# Designing a minibinder against a GIY-YIG nuclease family protein

The target is a GIY-YIG nuclease family protein from Eubacteriales, possibly a single domain: MAYIYKIVNKINNKVYIGQTTDTVEKRFQEHIAESLRNRSKNRPLYKAFLKYGIENFYIEAIETLPADTATLQQREIFWIAFYKSFCGDSDS

The starting binder has 66 residues: SKEKREEIKKLIRAFLKEMENNPSQMVELVKAFAKMIKEKIKKENGGKFTKADREEFIKIFKEVMQ

The predicted pose of the binder on its target:
Amino acid sequence: MAYIYKIVNKINNKVYIGQTTDTVEKRFQEHIAESLRNRSKNRPLYKAFLKYGIENFYIEAIETLPADTATLQQREIFWIAFYKSFCGDSDS
Amino acid sequence: SKEKREEIKKLIRAFLKEMENNPSQMVELVKAFAKMIKEKIKKENGGKFTKADREEFIKIFKEVMQ
Repeated sequence: MAYIYKIVNKINNKVYIGQTTDTVEKRFQEHIAESLRNRSKNRPLYKAFLKYGIENFYIEAIETLPADTATLQQREIFWIAFYKSFCGDSDS
Repeated sequence: SKEKREEIKKLIRAFLKEMENNPSQMVELVKAFAKMIKEKIKKENGGKFTKADREEFIKIFKEVMQ
């Protein structure tokens, strides 16, 4: 089985969508470790970790589905569009 | 309310079926659905779609998908 997950910045409510065949907690720890090795890289999630502090982020599984590559890609695209449409267009 | 919650679930189910039938239009359908839902909730909430409204809608959406 695989997961589509969101990582959420509690400070600004921005959402980062990803997929994993591991547990979401293991994936979260991998992101944290990678951000420490690639601090100067231009990945938006890792820049946000440095700016806001990892203690202000959490990970949550959104959907559980079979580990089929095409299905995972389609659902990742769906959830990116979903959160962009509902959260990236804040009502302010 | 339970009645409004069930109405939202029906709209979500119809949307999911339309996406299943039209996979090449997924992103456009998501955008159109979001616009419709935001307007519906705004009409019911005095012209506002708040963070709490968004979170409740997402919760309902996930329940339908499970």

The site centres on a helical stretch of the target rich in aromatics (Phe78, Trp79, Phe82, Tyr83, Phe86), with strand residues Asn13, Ile62 and Glu63 alongside. Replacements are always in the binder, and residues numbered above 66 are always the target's. All structures and outcomes here come from computation, not experiment.

## Step 1: lysine 38 to isoleucine

Problem: In helix 2, Lys38 touches Phe86 and hydrogen-bonds to the Ser85 backbone. Can isoleucine stand in?

Solution: Predicted binding is greatly reduced, and the starting design stays. No reliable pose emerges, so contacts cannot explain why.

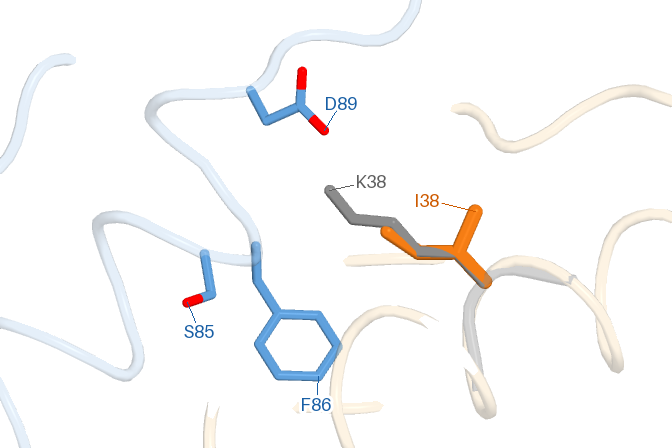
Lysine 38 (gray) to isoleucine (orange), overlaid on the earlier pose, with target Ser85, Phe86 and Asp89 (blue). These views use one predicted model apiece and draw its polar contacts as dashes; the description keeps to bonds found in a majority of the models.

## Step 2: lysine 38 to tyrosine, lysine 51 to leucine, phenylalanine 61 to tryptophan, lysine 62 to glycine

Problem: Lys38 meets Ser85 and Phe86. In helix 3, Lys51 hydrogen-bonds to target Asn13, Phe61 touches Phe78, Trp79 and Phe82, and Lys62 meets target Glu60 and Ile62. What happens?

Solution: Computed binding goes down, and the set is dropped. Trp61 hydrogen-bonds to target Glu63, but the pose shifts, positions 51 and 62 disengage, and binder residues 30 and 61 leave Phe82. These losses may outweigh the new bond.

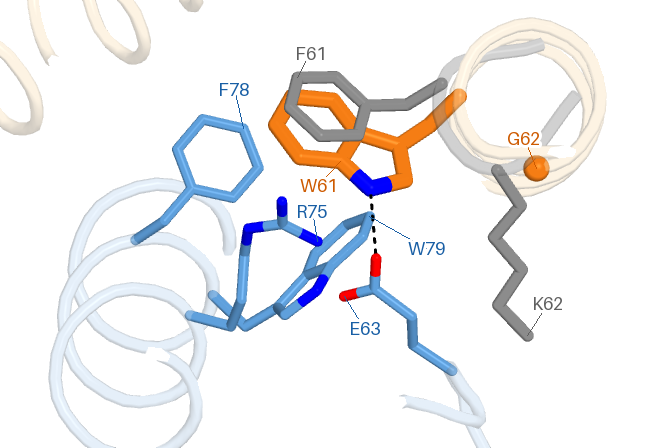
Phenylalanine 61 to tryptophan and lysine 62 to glycine, overlaid in the new pose, with target Glu63, Arg75, Phe78 and Trp79.

## Step 3: lysine 62 to methionine

Problem: Lys62 touches target Ile62 and forms a salt bridge with target Glu60, close to target Lys6. What does removing its charge do?

Solution: Predicted binding is improved, giving a new running best. Met62 rests against target Ile62 and Trp79. Nonpolar packing and relief from like-charge repulsion probably repay the lost salt bridge.

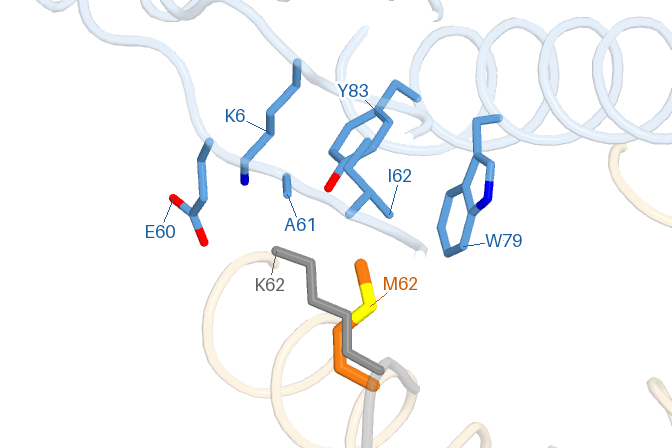
Lysine 62 to methionine, with target Lys6, Glu60, Ile62 and Trp79.

## Step 4: valine 30 to isoleucine, phenylalanine 33 to tryptophan, lysine 51 to tyrosine, phenylalanine 61 to tryptophan

Problem: In helix 2, Val30 touches Phe78, Ala81 and Phe82, while Phe33 grazes Phe86. Lys51 meets target Asn13, and Phe61 its aromatic partners. How do larger residues fare?

Solution: They are predicted to be very harmful and are discarded. Ile30 misses Phe82, Trp33 has no lasting contact, and Tyr51 loses the hydrogen bond. Crowding is plausible, though no replacement is isolated.

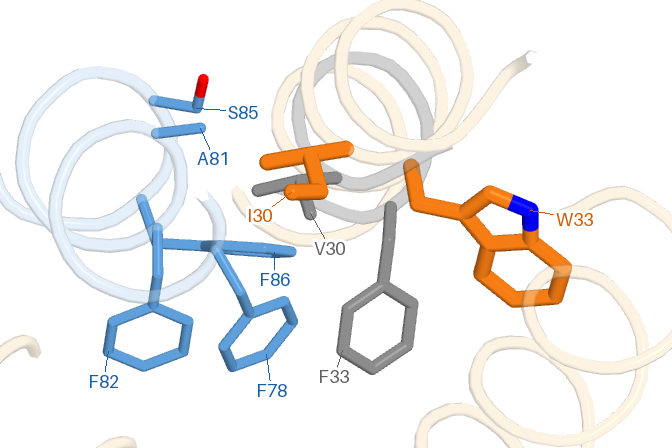
Valine 30 to isoleucine and phenylalanine 33 to tryptophan, with target Phe78, Ala81, Phe82 and Phe86.

## Step 5: isoleucine 8 to leucine, isoleucine 12 to threonine, valine 30 to isoleucine, lysine 38 to isoleucine

Problem: Ile8 and Ile12, in helix 1, lie off the interface. Val30 touches Phe78, Ala81 and Phe82, and Lys38 meets Ser85 and Phe86. What follows?

Solution: Computed binding goes up, and all four carry forward. Ile30 keeps valine's partners, perhaps filling the space better, and Ile38 touches Phe86. Both appeared in rejected designs, so context seems to matter in ways the contacts do not explain.

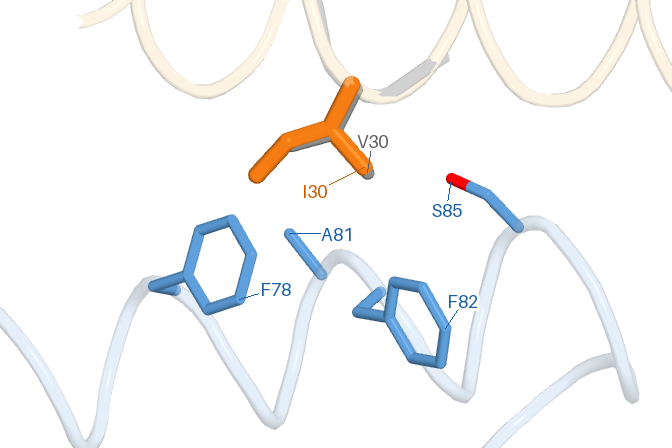
Valine 30 to isoleucine, with target Phe78, Ala81 and Phe82.

## Step 6: lysine 51 to aspartate

Problem: Lys51 now simply rests against target Asn13. Does reversing its charge matter?

Solution: Predicted binding is essentially unchanged, and lysine stays. Asp51 only brushes Asn13, suggesting that this contact contributes little.

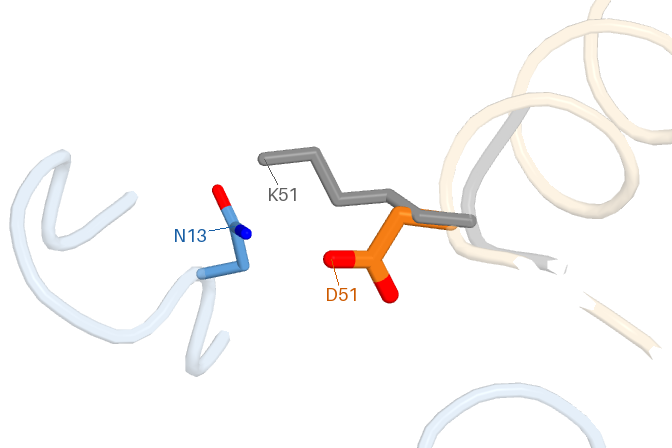
Lysine 51 to aspartate, with target Asn13.

## Step 7: isoleucine 30 to glutamine, alanine 34 to glutamate

Problem: Ile30 touches Phe78, Ala81 and Phe82, and Ala34, one turn along, meets Ser85 and Phe86. Do polar residues suit?

Solution: Computed binding goes down sharply, and the running best stands. Gln30 hydrogen-bonds to the Phe78 backbone and Glu34 to Ser85, but Gln30 leaves Ala81 and Phe82. The bonds probably cannot pay for stripping water from polar groups.

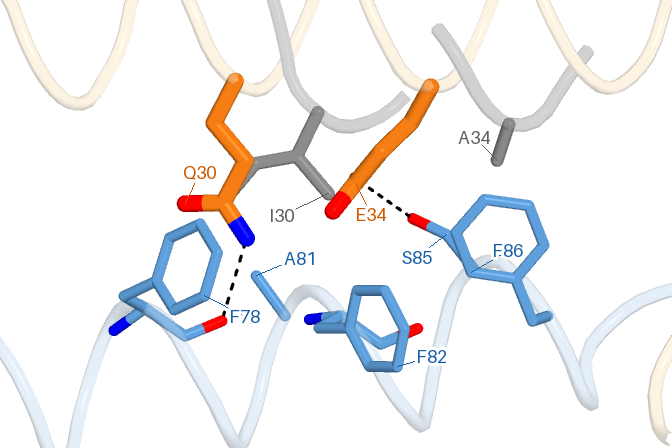
Isoleucine 30 to glutamine and alanine 34 to glutamate, with target Phe78, Phe82, Ser85 and Phe86.

## Step 8: isoleucine 30 to leucine, lysine 31 to glutamate, isoleucine 58 to alanine, methionine 62 to lysine

Problem: Ile30 and Ile58 share Phe82, Ile58 also touches Tyr83, Lys31 grazes Ser85, and Met62 meets target Ile62 and Trp79. What is the combined effect?

Solution: The set is predicted to be very harmful and is dropped. Leu30 keeps its partners, but Ala58 loses Tyr83 and binder Phe15 leaves Phe78. Thinner packing and the restored charge at 62 may both contribute.

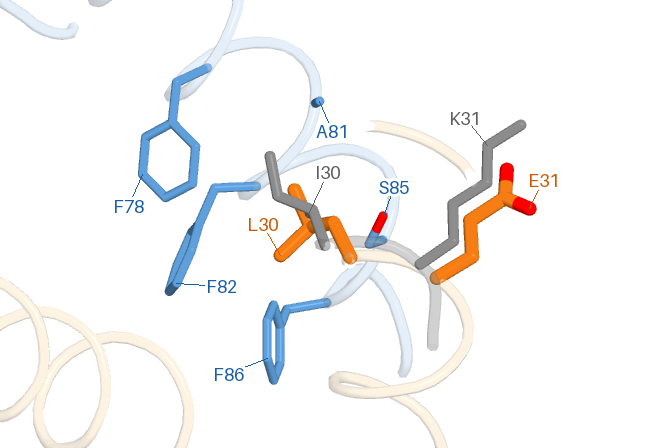
Isoleucine 30 to leucine and lysine 31 to glutamate, with target Phe78, Ala81, Phe82 and Ser85.

## Step 9: phenylalanine 15 to isoleucine, isoleucine 30 to glutamate

Problem: Phe15, in helix 1, and Ile30 both touch Phe78. How does this pair fare?

Solution: Predicted binding is greatly reduced, so neither is kept. The pose shifts, Ile15 disengages, and Glu30 hydrogen-bonds to Ser85. A charge among aromatic rings is probably costly.

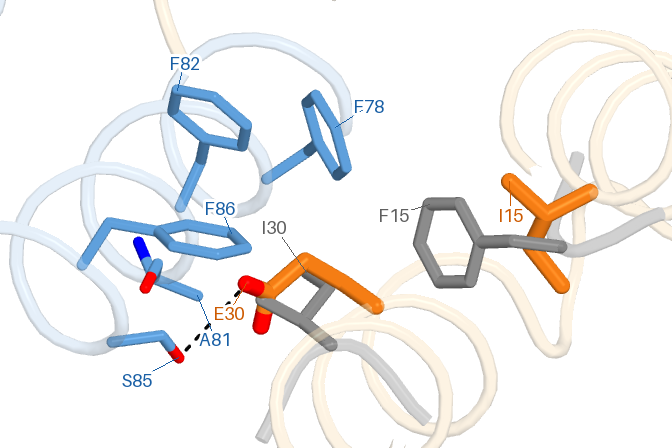
Phenylalanine 15 to isoleucine and isoleucine 30 to glutamate, with target Phe78, Phe82 and Ser85.

## Step 10: lysine 2 to glutamate, methionine 19 to valine

Problem: In helix 1, Lys2 lies off the interface and Met19 touches Phe78. Which way does the prediction move?

Solution: The pair is predicted to be helpful and joins the running best. Neither new residue holds a target contact, so the interface leaves the gain unexplained.

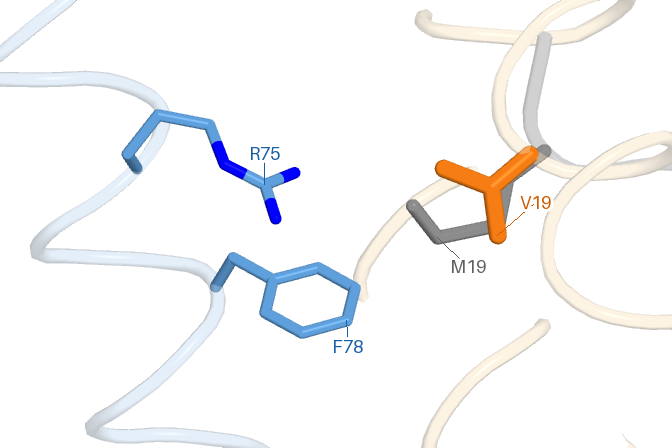
Methionine 19 to valine, with target Arg75 and Phe78.

## Step 11: alanine 34 to histidine, isoleucine 38 to proline, lysine 51 to arginine, phenylalanine 61 to tyrosine

Problem: Ala34 and Ile38 touch Phe86, Lys51 meets target Asn13, and Phe61 sits against Phe78, Trp79 and Phe82. What results?

Solution: Computed binding goes down steeply, and nothing carries forward. No dependable pose appears. Proline may disrupt helix 2, or histidine may crowd Phe86.

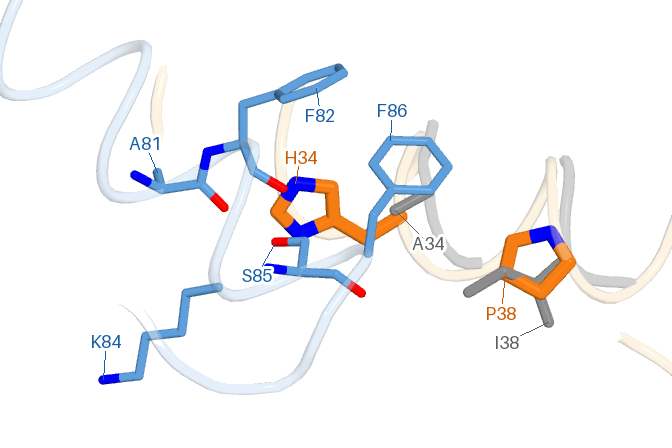
Alanine 34 to histidine and isoleucine 38 to proline, overlaid on the earlier pose, with target Ser85 and Phe86.

## Step 12: proline 23 to glutamate, methionine 65 to glutamine

Problem: Loop residue Pro23 grazes Gln74, and Met65, late in helix 3, touches Trp79. Can they turn polar?

Solution: Predicted binding is much reduced, and both revert. The binder docks differently, with Gln65 hydrogen-bonding to the Lys84 backbone. A looser loop or lost Trp79 packing could be responsible.

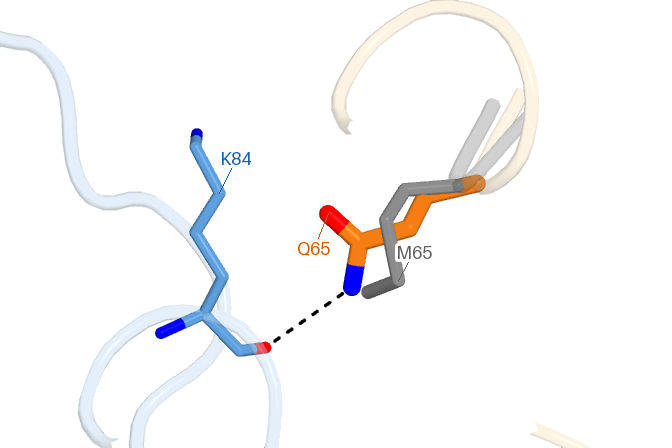
Methionine 65 to glutamine, overlaid in the new pose, with target Lys84.

## Step 13: phenylalanine 33 to alanine

Problem: Phe33 now lies against Phe86. What does removing its ring do?

Solution: This is predicted to be harmful, so Phe33 stays. Ala33 loses the contact and binder Ile30 leaves Phe82, suggesting that the ring also supports neighbouring packing.

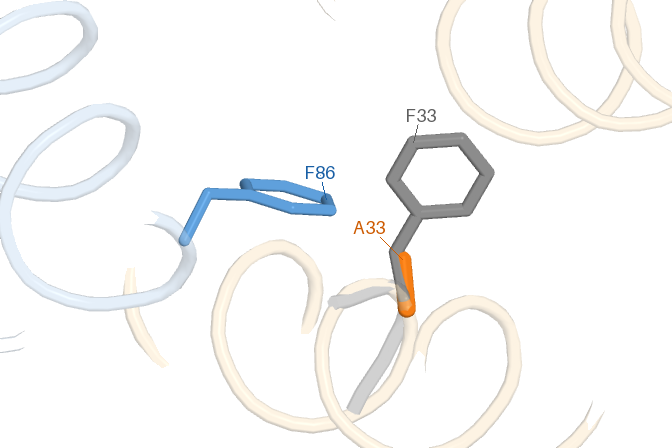
Phenylalanine 33 to alanine, with target Phe86.

## Step 14: phenylalanine 15 to leucine, isoleucine 37 to leucine

Problem: Phe15 touches Phe78, and Ile37, in helix 2, touches Phe86. Are leucines equivalent?

Solution: Computed binding goes far down, and the running best holds. Leu37 keeps Phe86, while Leu15 cedes Phe78 to binder Leu16. The missing ring may matter, although position 15 never changes alone.

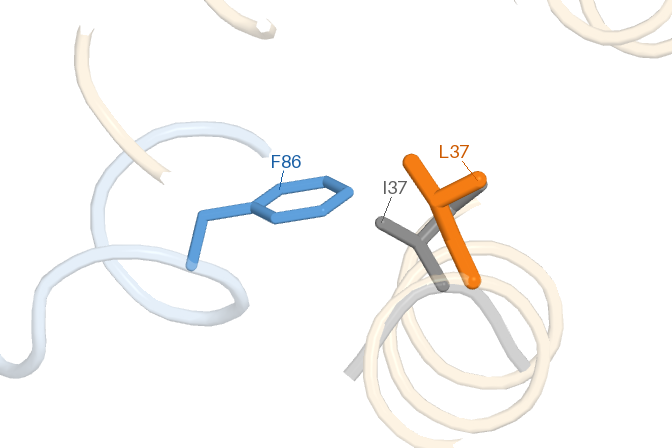
Isoleucine 37 to leucine, with target Phe86.

## Step 15: phenylalanine 61 to glycine

Problem: Phe61 contacts Phe78, Trp79 and Phe82. What happens without its side chain?

Solution: Predicted binding is severely reduced, and Phe61 remains. Gly61 disengages, binder Ile58 loses Phe82, and binder Met62 loses Trp79. Glycine probably leaves a cavity and loosens the helix.

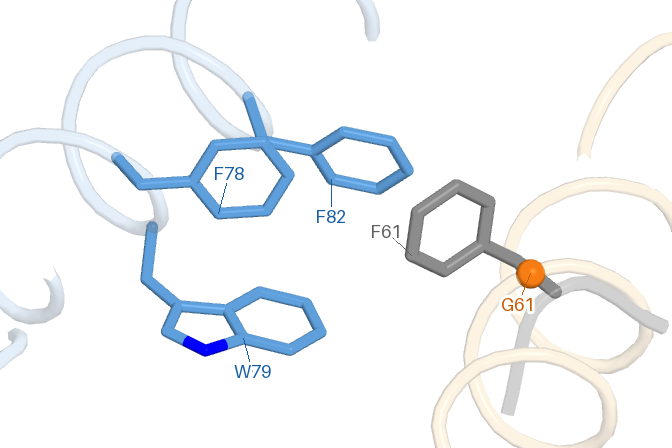
Phenylalanine 61 to glycine, with target Phe78, Trp79 and Phe82.

## Step 16: valine 27 to methionine, arginine 54 to valine

Problem: Val27, in helix 2, touches Ala81, and Arg54, in helix 3, touches Cys87. What changes?

Solution: Computed binding goes down, and neither is retained. Met27 keeps Ala81, but Val54 only skims Phe86 and Cys87, and binder Ile30 loses Phe82. Looser packing is a likely cause.

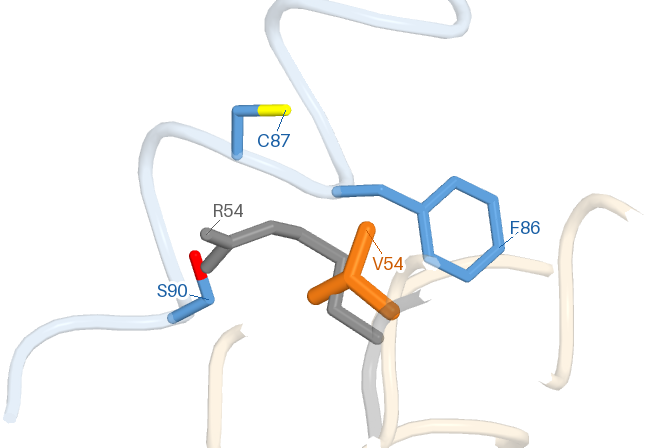
Arginine 54 to valine, with target Phe86, Cys87 and Ser90.

## Step 17: methionine 62 to tyrosine

Problem: Met62 touches target Ile62 and Trp79. Does a ring fit?

Solution: It is predicted to be harmless but no clear gain, so methionine stays. Tyr62 keeps both partners and hydrogen-bonds to Tyr83, apparently with little net benefit.

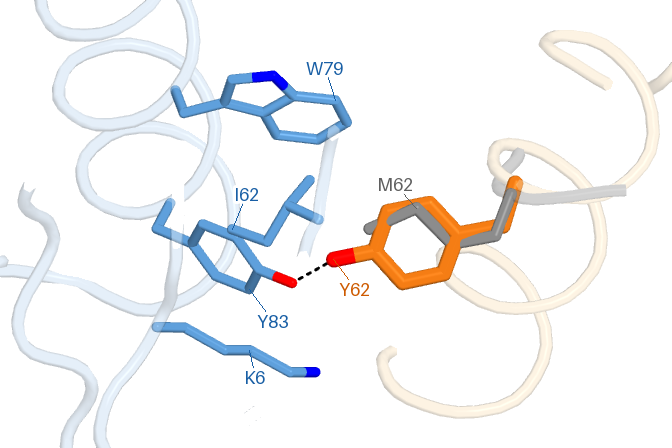
Methionine 62 to tyrosine, with target Ile62, Trp79 and Tyr83.

## Step 18: methionine 62 to lysine

Problem: With Met62 still against target Ile62 and Trp79, what does restoring lysine alone do?

Solution: Predicted binding is reduced, and Met62 is kept. Lys62 regains the salt bridge to target Glu60, but loses the packing and approaches target Lys6, supporting the inference from step 3.

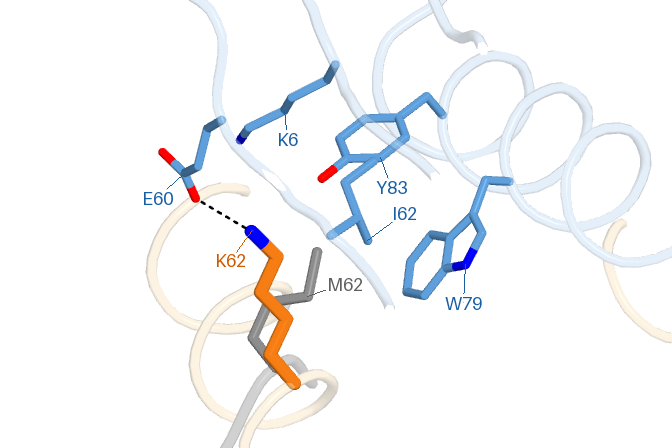
Methionine 62 to lysine, with target Lys6, Glu60, Ile62 and Trp79.

## What this target wants

The overall best combines steps 3, 5 and 10, with a confidently modelled interface and predicted binding greatly improved over the start: SEEKREELKKLTRAFLKEVENNPSQMVELIKAFAKMIIEKIKKENGGKFTKADREEFIKIFMEVMQ

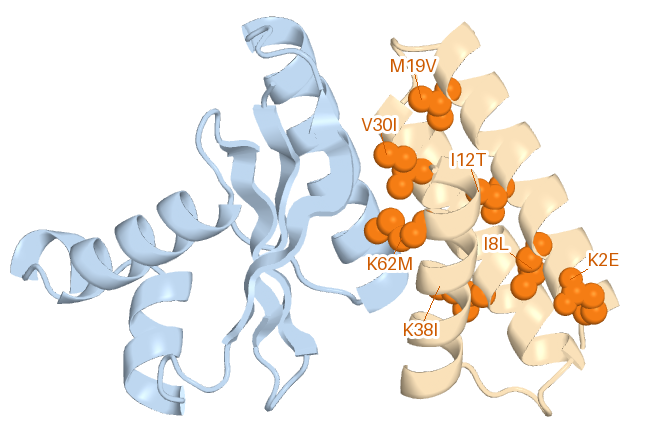
The final complex, with the target pale blue, the binder pale orange and the replaced side chains as orange spheres.

The predictions favor nonpolar cover for the target's aromatic helix. Binder Phe15, Met26, Ile30 and Phe61 surround Phe78, while Ile58 covers Phe82 and Tyr83, and Met65 meets Trp79. Around Phe86, the favored design places Phe33, a small Ala34, and isoleucines at 37 and 38, the last accepted only alongside other replacements. Single replacements give the clearest support for phenylalanine at 33 and 61 and a large uncharged residue, methionine or tyrosine, at 62. Position 51 tolerates either charge.

The predictions disfavor removing those two rings or placing lysine near target Lys6. Less certainly, since the replacements came in groups, they disfavor polar residues at 30, larger ones at 34, aliphatic ones at 15 and bigger aromatics at 61. New hydrogen bonds appear to be poor compensation for lost nonpolar packing.